Fitting an antibody to a bacterial glutaredoxin family protein

A tryptophan sits on a helix of our target, a bacterial glutaredoxin family protein, beside a site rich in acidic residues. Our binder is an antibody Fv. Every structure here is computed, and each edit's effect is inferred from prediction rather than measured.

Target sequence: MWSGDRSASRRSRGSSITNGAGSITGNPRHQVVLYTREGCSLCRTAKAAILAVRRQVAFEFREIDIGWSGELYEEHKHDIPVVEIDGKRAFKHRVDPAVLKERLR

Starting design: VH: QVQLPESGPRLVKPSETLSLTCSVSGESISNKWYAWTWIRQHPGKGLEWIGNIYPKGSTYYSPSLKTRLTISIDTSKNQFYLRLNSATAADTAVYYCARLDLIVSYGGDNRRIDNVWGQGTTVTVSS VL: DIVMTQSPLSLPVTPGEPASISCRSSQSLLTSQGKNMLDWYLQKPGQSPQLLIYLASNRASGVPDRFSGSGSGTYFTLKISRVEAEDVGVYYCMQSRQLPLTFGQGTKVEIK

Structure prediction before any mutation:
Amino acid sequence: MWSGDRSASRRSRGSSITNGAGSITGNPRHQVVLYTREGCSLCRTAKAAILAVRRQVAFEFREIDIGWSGELYEEHKHDIPVVEIDGKRAFKHRVDPAVLKERLR
Amino acid sequence: QVQLPESGPRLVKPSETLSLTCSVSGESISNKWYAWTWIRQHPGKGLEWIGNIYPKGSTYYSPSLKTRLTISIDTSKNQFYLRLNSATAADTAVYYCARLDLIVSYGGDNRRIDNVWGQGTTVTVSS
Amino acid sequence: DIVMTQSPLSLPVTPGEPASISCRSSQSLLTSQGKNMLDWYLQKPGQSPQLLIYLASNRASGVPDRFSGSGSGTYFTLKISRVEAEDVGVYYCMQSRQLPLTFGQGTKVEIK
């Protein structure tokens, strides 16, 4: 039965993203999380900036739609797009690619 | 490994409250990125979403069940709960709890969305 | 609510042959970020549903490459290039574009 082979997926960090002690030992890649919402034009611009930096700097990139969680919505609704690096807020509203690149060094 | 066993009475009398517990193991229910979810499946039928709850208690309910439905969470016990008041035979189903991963990856190494389901528990509403 | 309609509802197959299941939604599942919020699940006899395909076309971990998903907007297809005996069960599409989450009726795949 093929549904039981989740071992590779469990190491993929898709649904199990953690910060701090949960980071991959021996892999210095940063974790970048974009909090976004459907219909957000600034979010599309921020995403484009993040992807542009990703062409030059390796990092894990996640998007979270805050519309699915009332708690995330209330936390971020006035600040989106919000970008976290390794669990800490780094940007709101706009992402400067040069600043992002510098913080991922 | 994350596991989500469901528990509670398997037989409920009409007009009484259907109550179930989902016990989460292998990770903290306090992770802000997941929706903690109830889904049910009527005998010989398809799947029906019941509702979501988040760690701080925010809920979203199926419109068809909203007036009878309460979903609650206890982060200290790593559990979340389903209460469906005024049960009828139409509520007979297999009940699943699930964890929904709401992260949407674009072009990255994490291109998968992991959703975890419990094994299901059958609840019969009958005299 | 977004209504999900699967076809066919019953699909007897011969091992080694291809199979195809369609799923239509009453509204577009495509987000402004270019994601189709459509997943495919398989529920094997006596088991809980398990994820096969997410975001219309991406295989979940451990899913054989004989499974593929395609489509956009309101019409989606799950294909099995060569059916195996272990593929029997009920296949569901589910939309996560908006609440309430809704499922197709299911397609029962069985070996004839």

Numbering runs sequentially along each chain. Binder residues are marked heavy or light; the rest are the target's. That tryptophan, W68, initially meets both antibody chains, while heavy CDR-H2 holds nearby E71 and the light chain reaches loop residue E38. Each design is compared with the parent sequence, the best so far.

Problem: Heavy S105 in CDR-H3 grazes R62, and light S96 in CDR-L3 grazes W68. Would heavy S105→A with light S96→R disrupt binding?

Solution: No, predicted binding looks undisturbed, and the parent sequence stays. The alanine brushes E63 and the arginine rests against W68, with no evident net benefit.

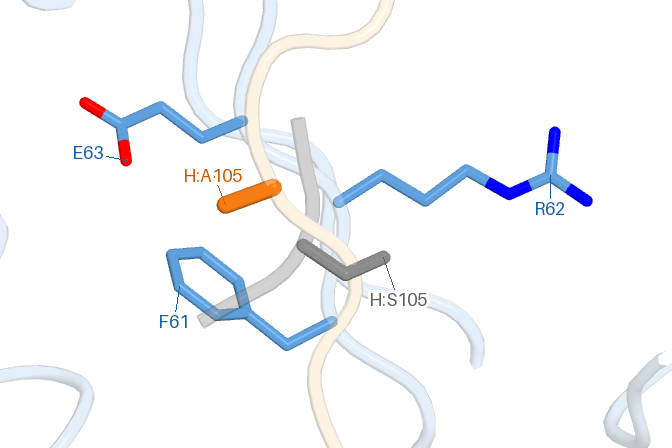
Heavy S105→A near F61, R62 and E63, with the old side chain gray, the new one orange and target residues blue. Dashes in these pictures mark polar contacts in a single prediction; a bond that most other predictions lack is treated as absent in the text.

Problem: Heavy P55 in CDR-H2 only skims E71, and heavy N115 in CDR-H3 has no lasting target contact. Is heavy P55→S with heavy N115→R predicted to improve on the parent sequence?

Solution: Yes, an improvement, and both edits carry forward. The serine hydrogen-bonds to E71 through backbone and side chain, which proline, having no donor, cannot do. The arginine stays clear of the target. The pose shifts, bringing heavy L102 to D65 and heavy Y106 to R62. The serine is the likelier contributor, though neither edit is tested alone.

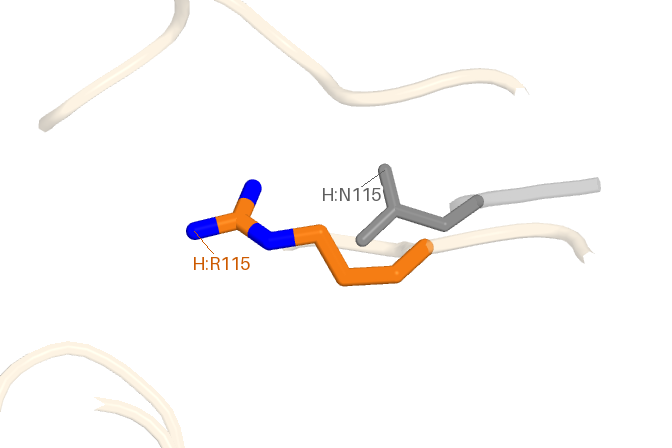
Heavy N115→R, with no target residue near enough to draw.

Problem: Heavy W33 in CDR-H1 lies against V33, Y35, R62 and I64 and hydrogen-bonds to Y35. Heavy Y54 in CDR-H2 covers W68, S69 and E71 and bonds to the W68 backbone. Evaluate heavy W33→M with heavy Y54→R: better, worse or equivalent?

Solution: A far worse predicted binder, with no reliable placement on the target. Flexible chains probably replace these broad rings poorly.

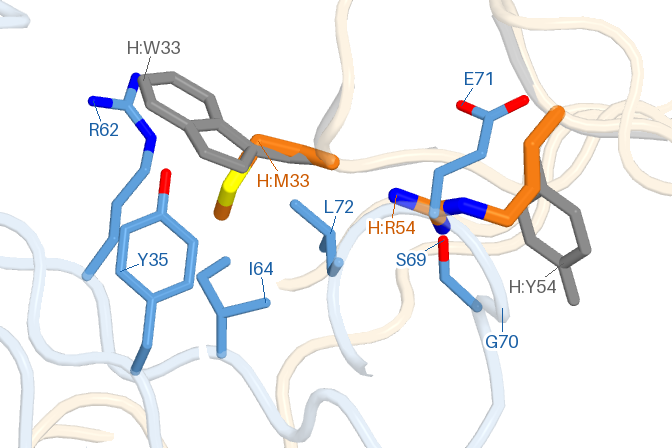
Heavy W33→M and heavy Y54→R, overlaid on the earlier pose near Y35, I64 and E71.

Problem: Heavy G107 in CDR-H3 bonds through its backbone to R54, and light Q33 in CDR-L1 bonds to the C40 backbone. Would heavy G107→L with light Q33→D disrupt binding?

Solution: No, predicted binding is about level, so the parent sequence remains. The leucine meets R54 and F61, but the aspartate sits near like-charged E63, and heavy D109 loses its salt bridge to R54. Gains and losses may cancel.

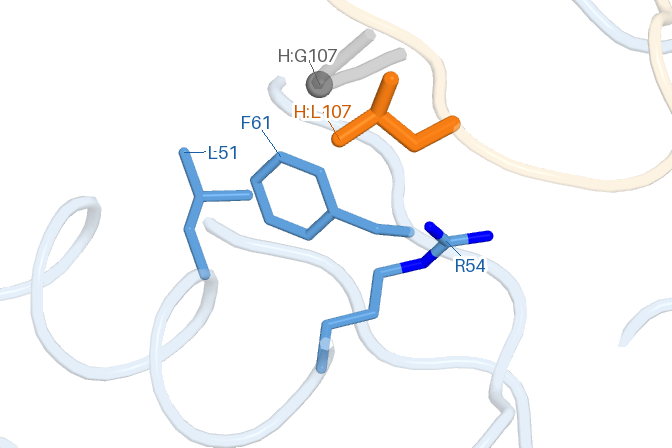
Heavy G107→L near L51, R54 and F61, with the old binder overlaid on the new pose.

Problem: Heavy W33 covers the strand residues around Y35, and light S32 in CDR-L1 hydrogen-bonds to E38, G39 and R44. Is heavy W33→Q with light S32→Y predicted to be an improvement?

Solution: No, a step backward, and the complex is uncertain. Glutamine offers little hydrophobic surface, and tyrosine may crowd the loop that serine fits.

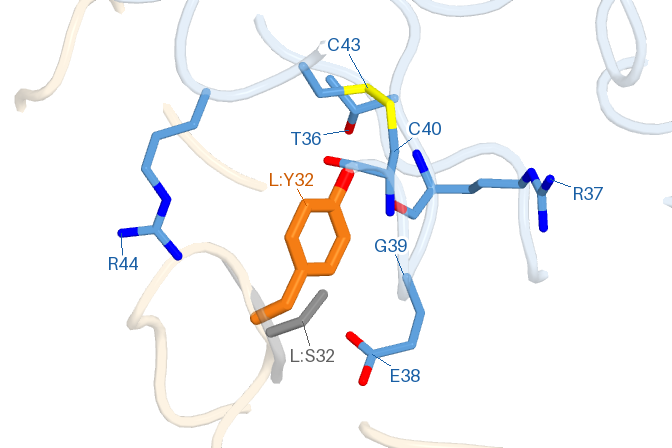
Light S32→Y, overlaid on the earlier pose near E38, G39 and R44.

Problem: Heavy L102 in CDR-H3 leans on W68 and shares a backbone hydrogen bond with D65. Light T31 in CDR-L1 brushes E38. Evaluate heavy L102→V with light T31→V: better, worse or equivalent?

Solution: A worse predicted binder. Heavy V102 only grazes I64, W68 and L72, while light V31 still just brushes E38. The shorter heavy side chain plausibly lacks the reach for W68.

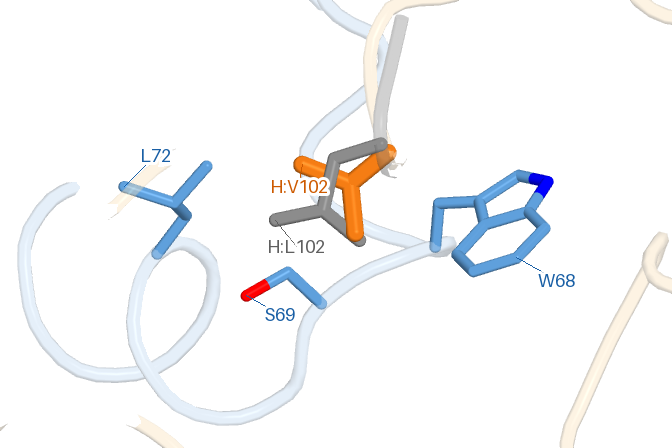
Heavy L102→V near W68, S69 and L72, with the old binder overlaid on the new pose.

Problem: Heavy Y106 in CDR-H3 rests on R62 and bonds through its backbone to R54. Light R97 in CDR-L3 forms a salt bridge with E38. Would heavy Y106→A with light R97→G disrupt binding?

Solution: Yes, predicted binding is badly disrupted, and no dependable pose emerges. A ring and a complementary charge vanish together, so either could matter.

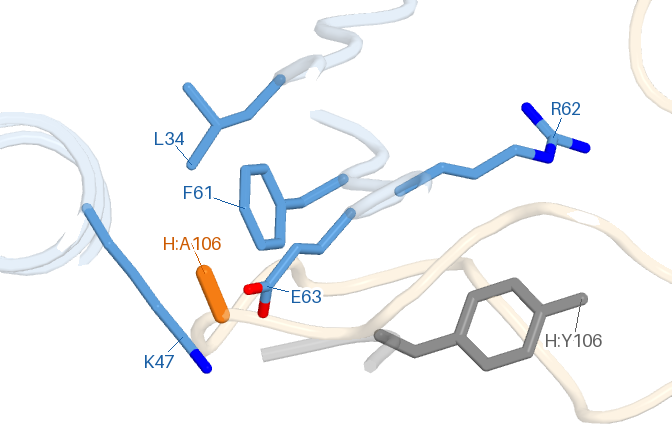
Heavy Y106→A, overlaid on the earlier pose near F61, R62 and E63.

Problem: Heavy S58 in CDR-H2 bonds to E71 through backbone and hydroxyl, and heavy Y106 lies on R62. Is heavy S58→I with heavy Y106→K predicted to be an improvement?

Solution: No, a step backward, with the placement in doubt. Isoleucine has no hydroxyl for E71, and lysine might be repelled by R62.

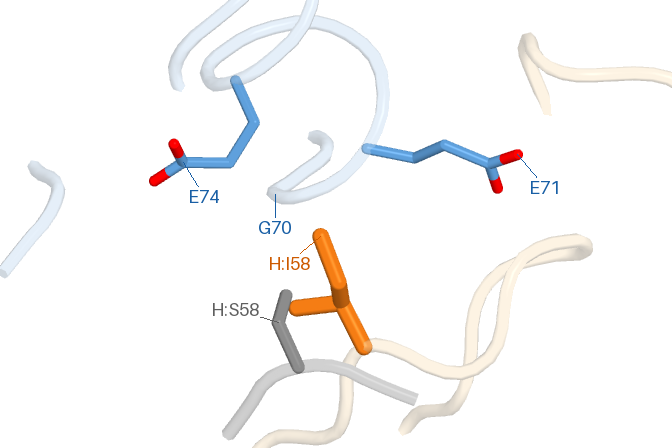
Heavy S58→I near G70, E71 and E74.

Problem: Heavy Y54 bonds to the W68 backbone, and light R97 pairs with E38. Evaluate heavy Y54→W with light R97→Y: better, worse or equivalent?

Solution: A worse predicted binder, without a trustworthy pose. Losing either the tyrosine hydroxyl or the positive charge could explain it.

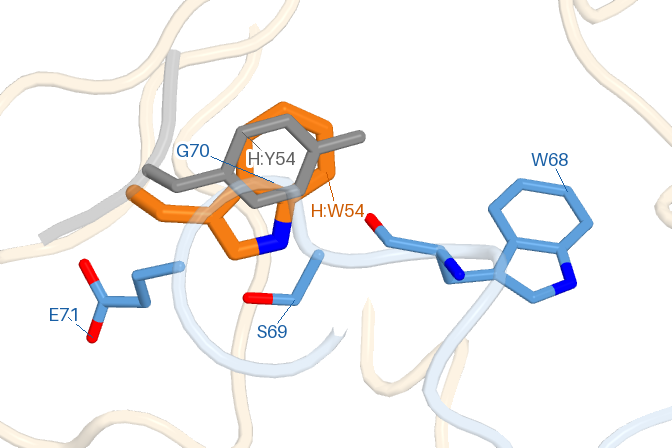
Heavy Y54→W near W68, S69 and E71.

Problem: Heavy S105 now lies against E63, their backbones hydrogen-bonded. Would heavy S105→T disrupt binding?

Solution: Yes, predicted binding weakens. Threonine keeps these contacts, but the pose shifts and the salt bridge from heavy D109 to R54 is lost. Local contacts do not explain this; perhaps the extra methyl nudges the loop.

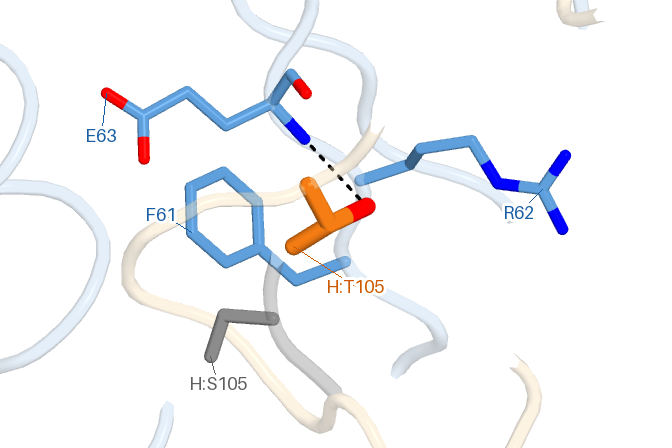
Heavy S105→T near F61, R62 and E63, with the old binder overlaid on the new pose.

Problem: Heavy W33 spans V33, Y35, R62 and I64, and light Q33 bonds to the C40 backbone. Is heavy W33→Q with light Q33→D predicted to be an improvement?

Solution: No, a long step backward, with no settled pose. The aspartate appeared earlier in a level design, so suspicion falls on the lost ring.

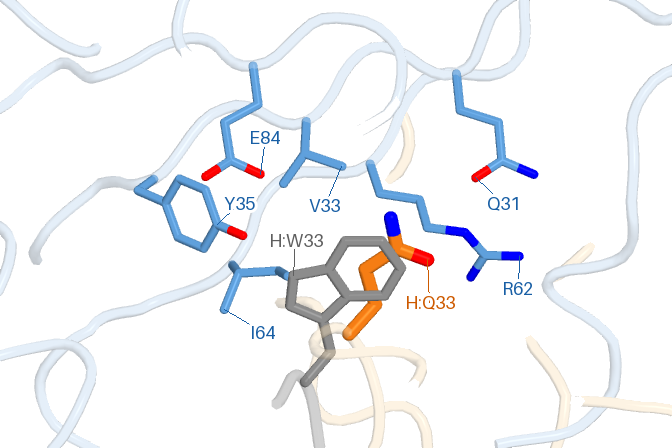
Heavy W33→Q near V33, Y35, R62 and I64.

Problem: Heavy K32 in CDR-H1 touches L72 and forms a salt bridge with E84, while light Q33 reaches C40. Evaluate heavy K32→Y with light Q33→W: better, worse or equivalent?

Solution: A worse predicted binder, whose position is unclear. Tyrosine cannot supply the charge for E84, and tryptophan may be too bulky near C40.

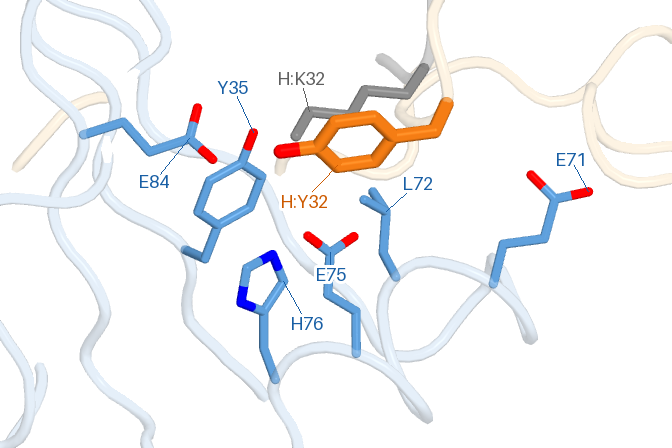
Heavy K32→Y, overlaid on the earlier pose near Y35, L72 and E84.

Problem: Heavy W33 packs across the strands and bonds to Y35. Heavy V104 in CDR-H3 lies against E63, backbone bonded to backbone. Would heavy W33→F with heavy V104→I disrupt binding?

Solution: No, predicted binding is greatly enhanced, and both edits join the parent sequence. Phenylalanine covers the same residues without the Y35 hydrogen bond, suggesting that the ring matters more. Isoleucine keeps E63 and also reaches D65. In the shifted pose, heavy S105 bonds to K47 and light Q33 to T36, though heavy S55 loses its side-chain bond to E71. The credit cannot be divided between the edits.

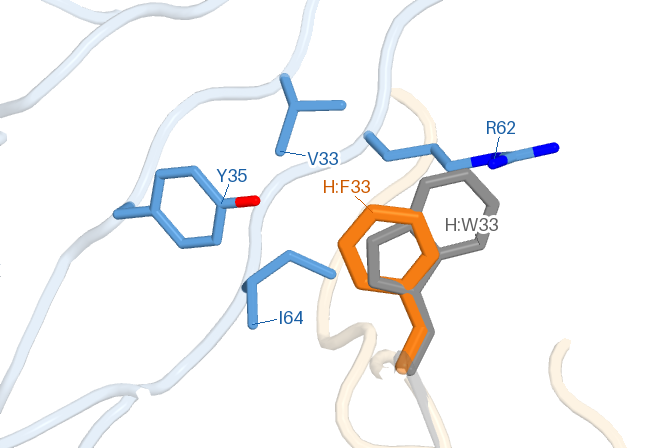
Heavy W33→F near V33, Y35, R62 and I64, with the old binder overlaid on the new pose.

Problem: Heavy I104 contacts E63 and D65, while heavy R112 in CDR-H3 has no persistent target contact. Is heavy I104→E with heavy R112→Y predicted to be an improvement?

Solution: No, a large step backward. The glutamate keeps the backbone bond but sets its negative charge beside E63, and the tyrosine finds no steady partner. Repulsion is the likely cause.

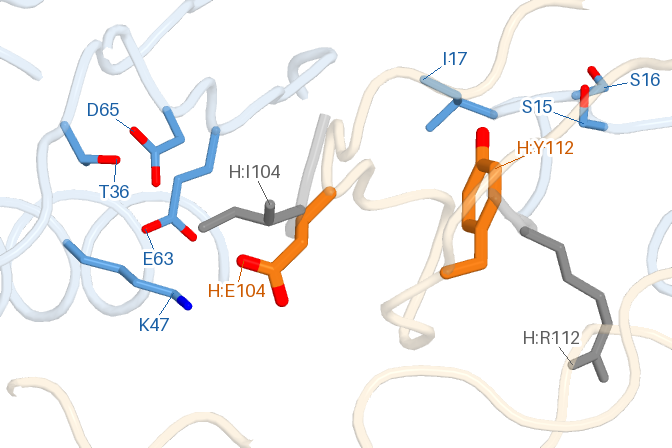
Heavy I104→E and heavy R112→Y, with K47, E63 and D65 among the target residues drawn.

Problem: Heavy S105 bonds to K47 and to the E63 backbone. Evaluate heavy S105→R: better, worse or equivalent?

Solution: A far worse predicted binder. Arginine loses both bonds and presses against like-charged R62. With alanine apparently tolerated and threonine unfavorable, this position seems to need a very small side chain.

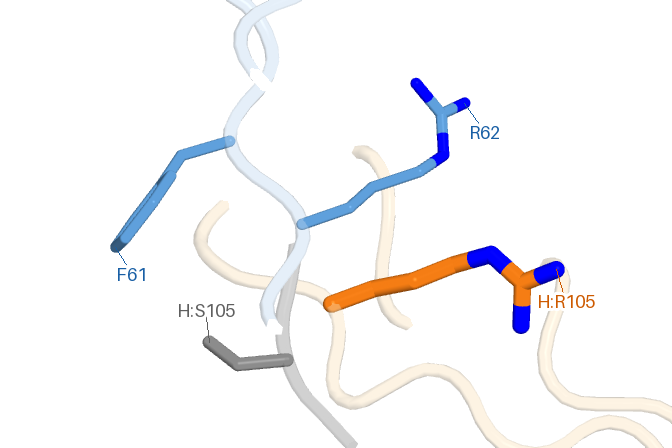
Heavy S105→R near F61 and R62, with the old binder overlaid on the new pose.

Problem: Heavy F33 covers V33, Y35, R62 and I64. Would heavy F33→V disrupt binding?

Solution: Yes, predicted binding falls sharply. Valine retains only I64, and heavy K32 loses its bond to Y35. Hydrophobicity alone seems insufficient; the patch appears to need an aromatic ring's breadth.

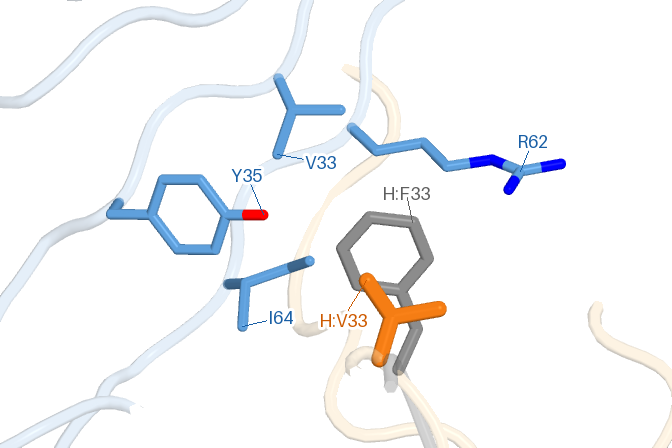
Heavy F33→V near V33, Y35, R62 and I64.

Problem: Heavy I103 in CDR-H3 sits against R62 and I64. Is heavy I103→V predicted to be an improvement?

Solution: Yes, an improvement, and the edit is kept. Valine touches the same residues in a shifted pose, so the contacts do not explain the gain. A smaller side chain may let the loop settle.

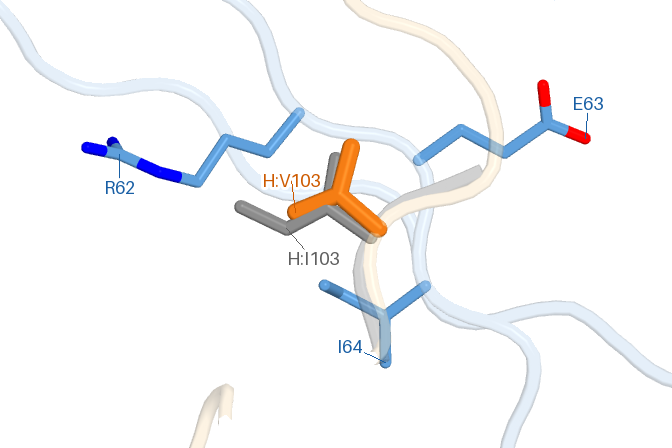
Heavy I103→V near R62, E63 and I64.

This last design is the best overall, predicted to bind far better than the start, with a confidently modelled interface. It carries heavy W33→F, P55→S, I103→V, V104→I and N115→R.

Final design: VH: QVQLPESGPRLVKPSETLSLTCSVSGESISNKFYAWTWIRQHPGKGLEWIGNIYSKGSTYYSPSLKTRLTISIDTSKNQFYLRLNSATAADTAVYYCARLDLVISYGGDNRRIDRVWGQGTTVTVSS VL: DIVMTQSPLSLPVTPGEPASISCRSSQSLLTSQGKNMLDWYLQKPGQSPQLLIYLASNRASGVPDRFSGSGSGTYFTLKISRVEAEDVGVYYCMQSRQLPLTFGQGTKVEIK

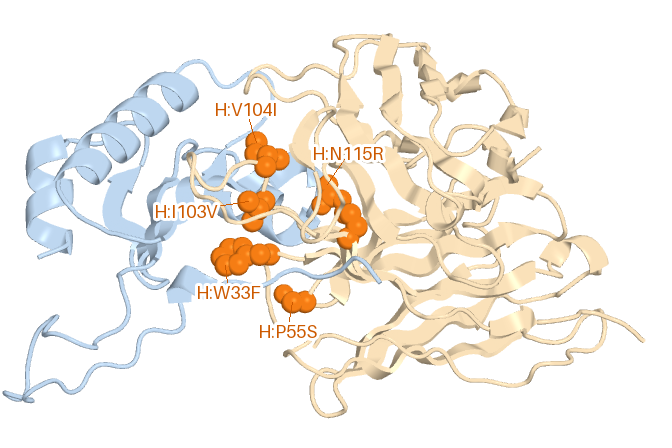
The final complex, with the target pale blue, the binder pale orange and side chains that differ from the start as orange spheres.

What does this target want? The predictions favor an aromatic ring at heavy position 33, over V33, Y35, R62 and I64. Along the strand around E63, they favor heavy V103, a hydrophobic residue such as heavy I104, and a very small one such as heavy S105, with the latter two bonding to the E63 backbone.

Evidence from paired edits is less certain, but supports heavy L102 and heavy Y54 against W68, heavy Y106 on R62, and small hydrogen-bonding residues at heavy S58 for E71 and light S32 for the E38 loop. It also favors positive charges at heavy K32 for E84 and light R97 for E38. The predictions argue against losing the ring at heavy position 33, adding bulk at heavy position 105, or placing an acid at heavy position 104 beside E63 or a base against R62.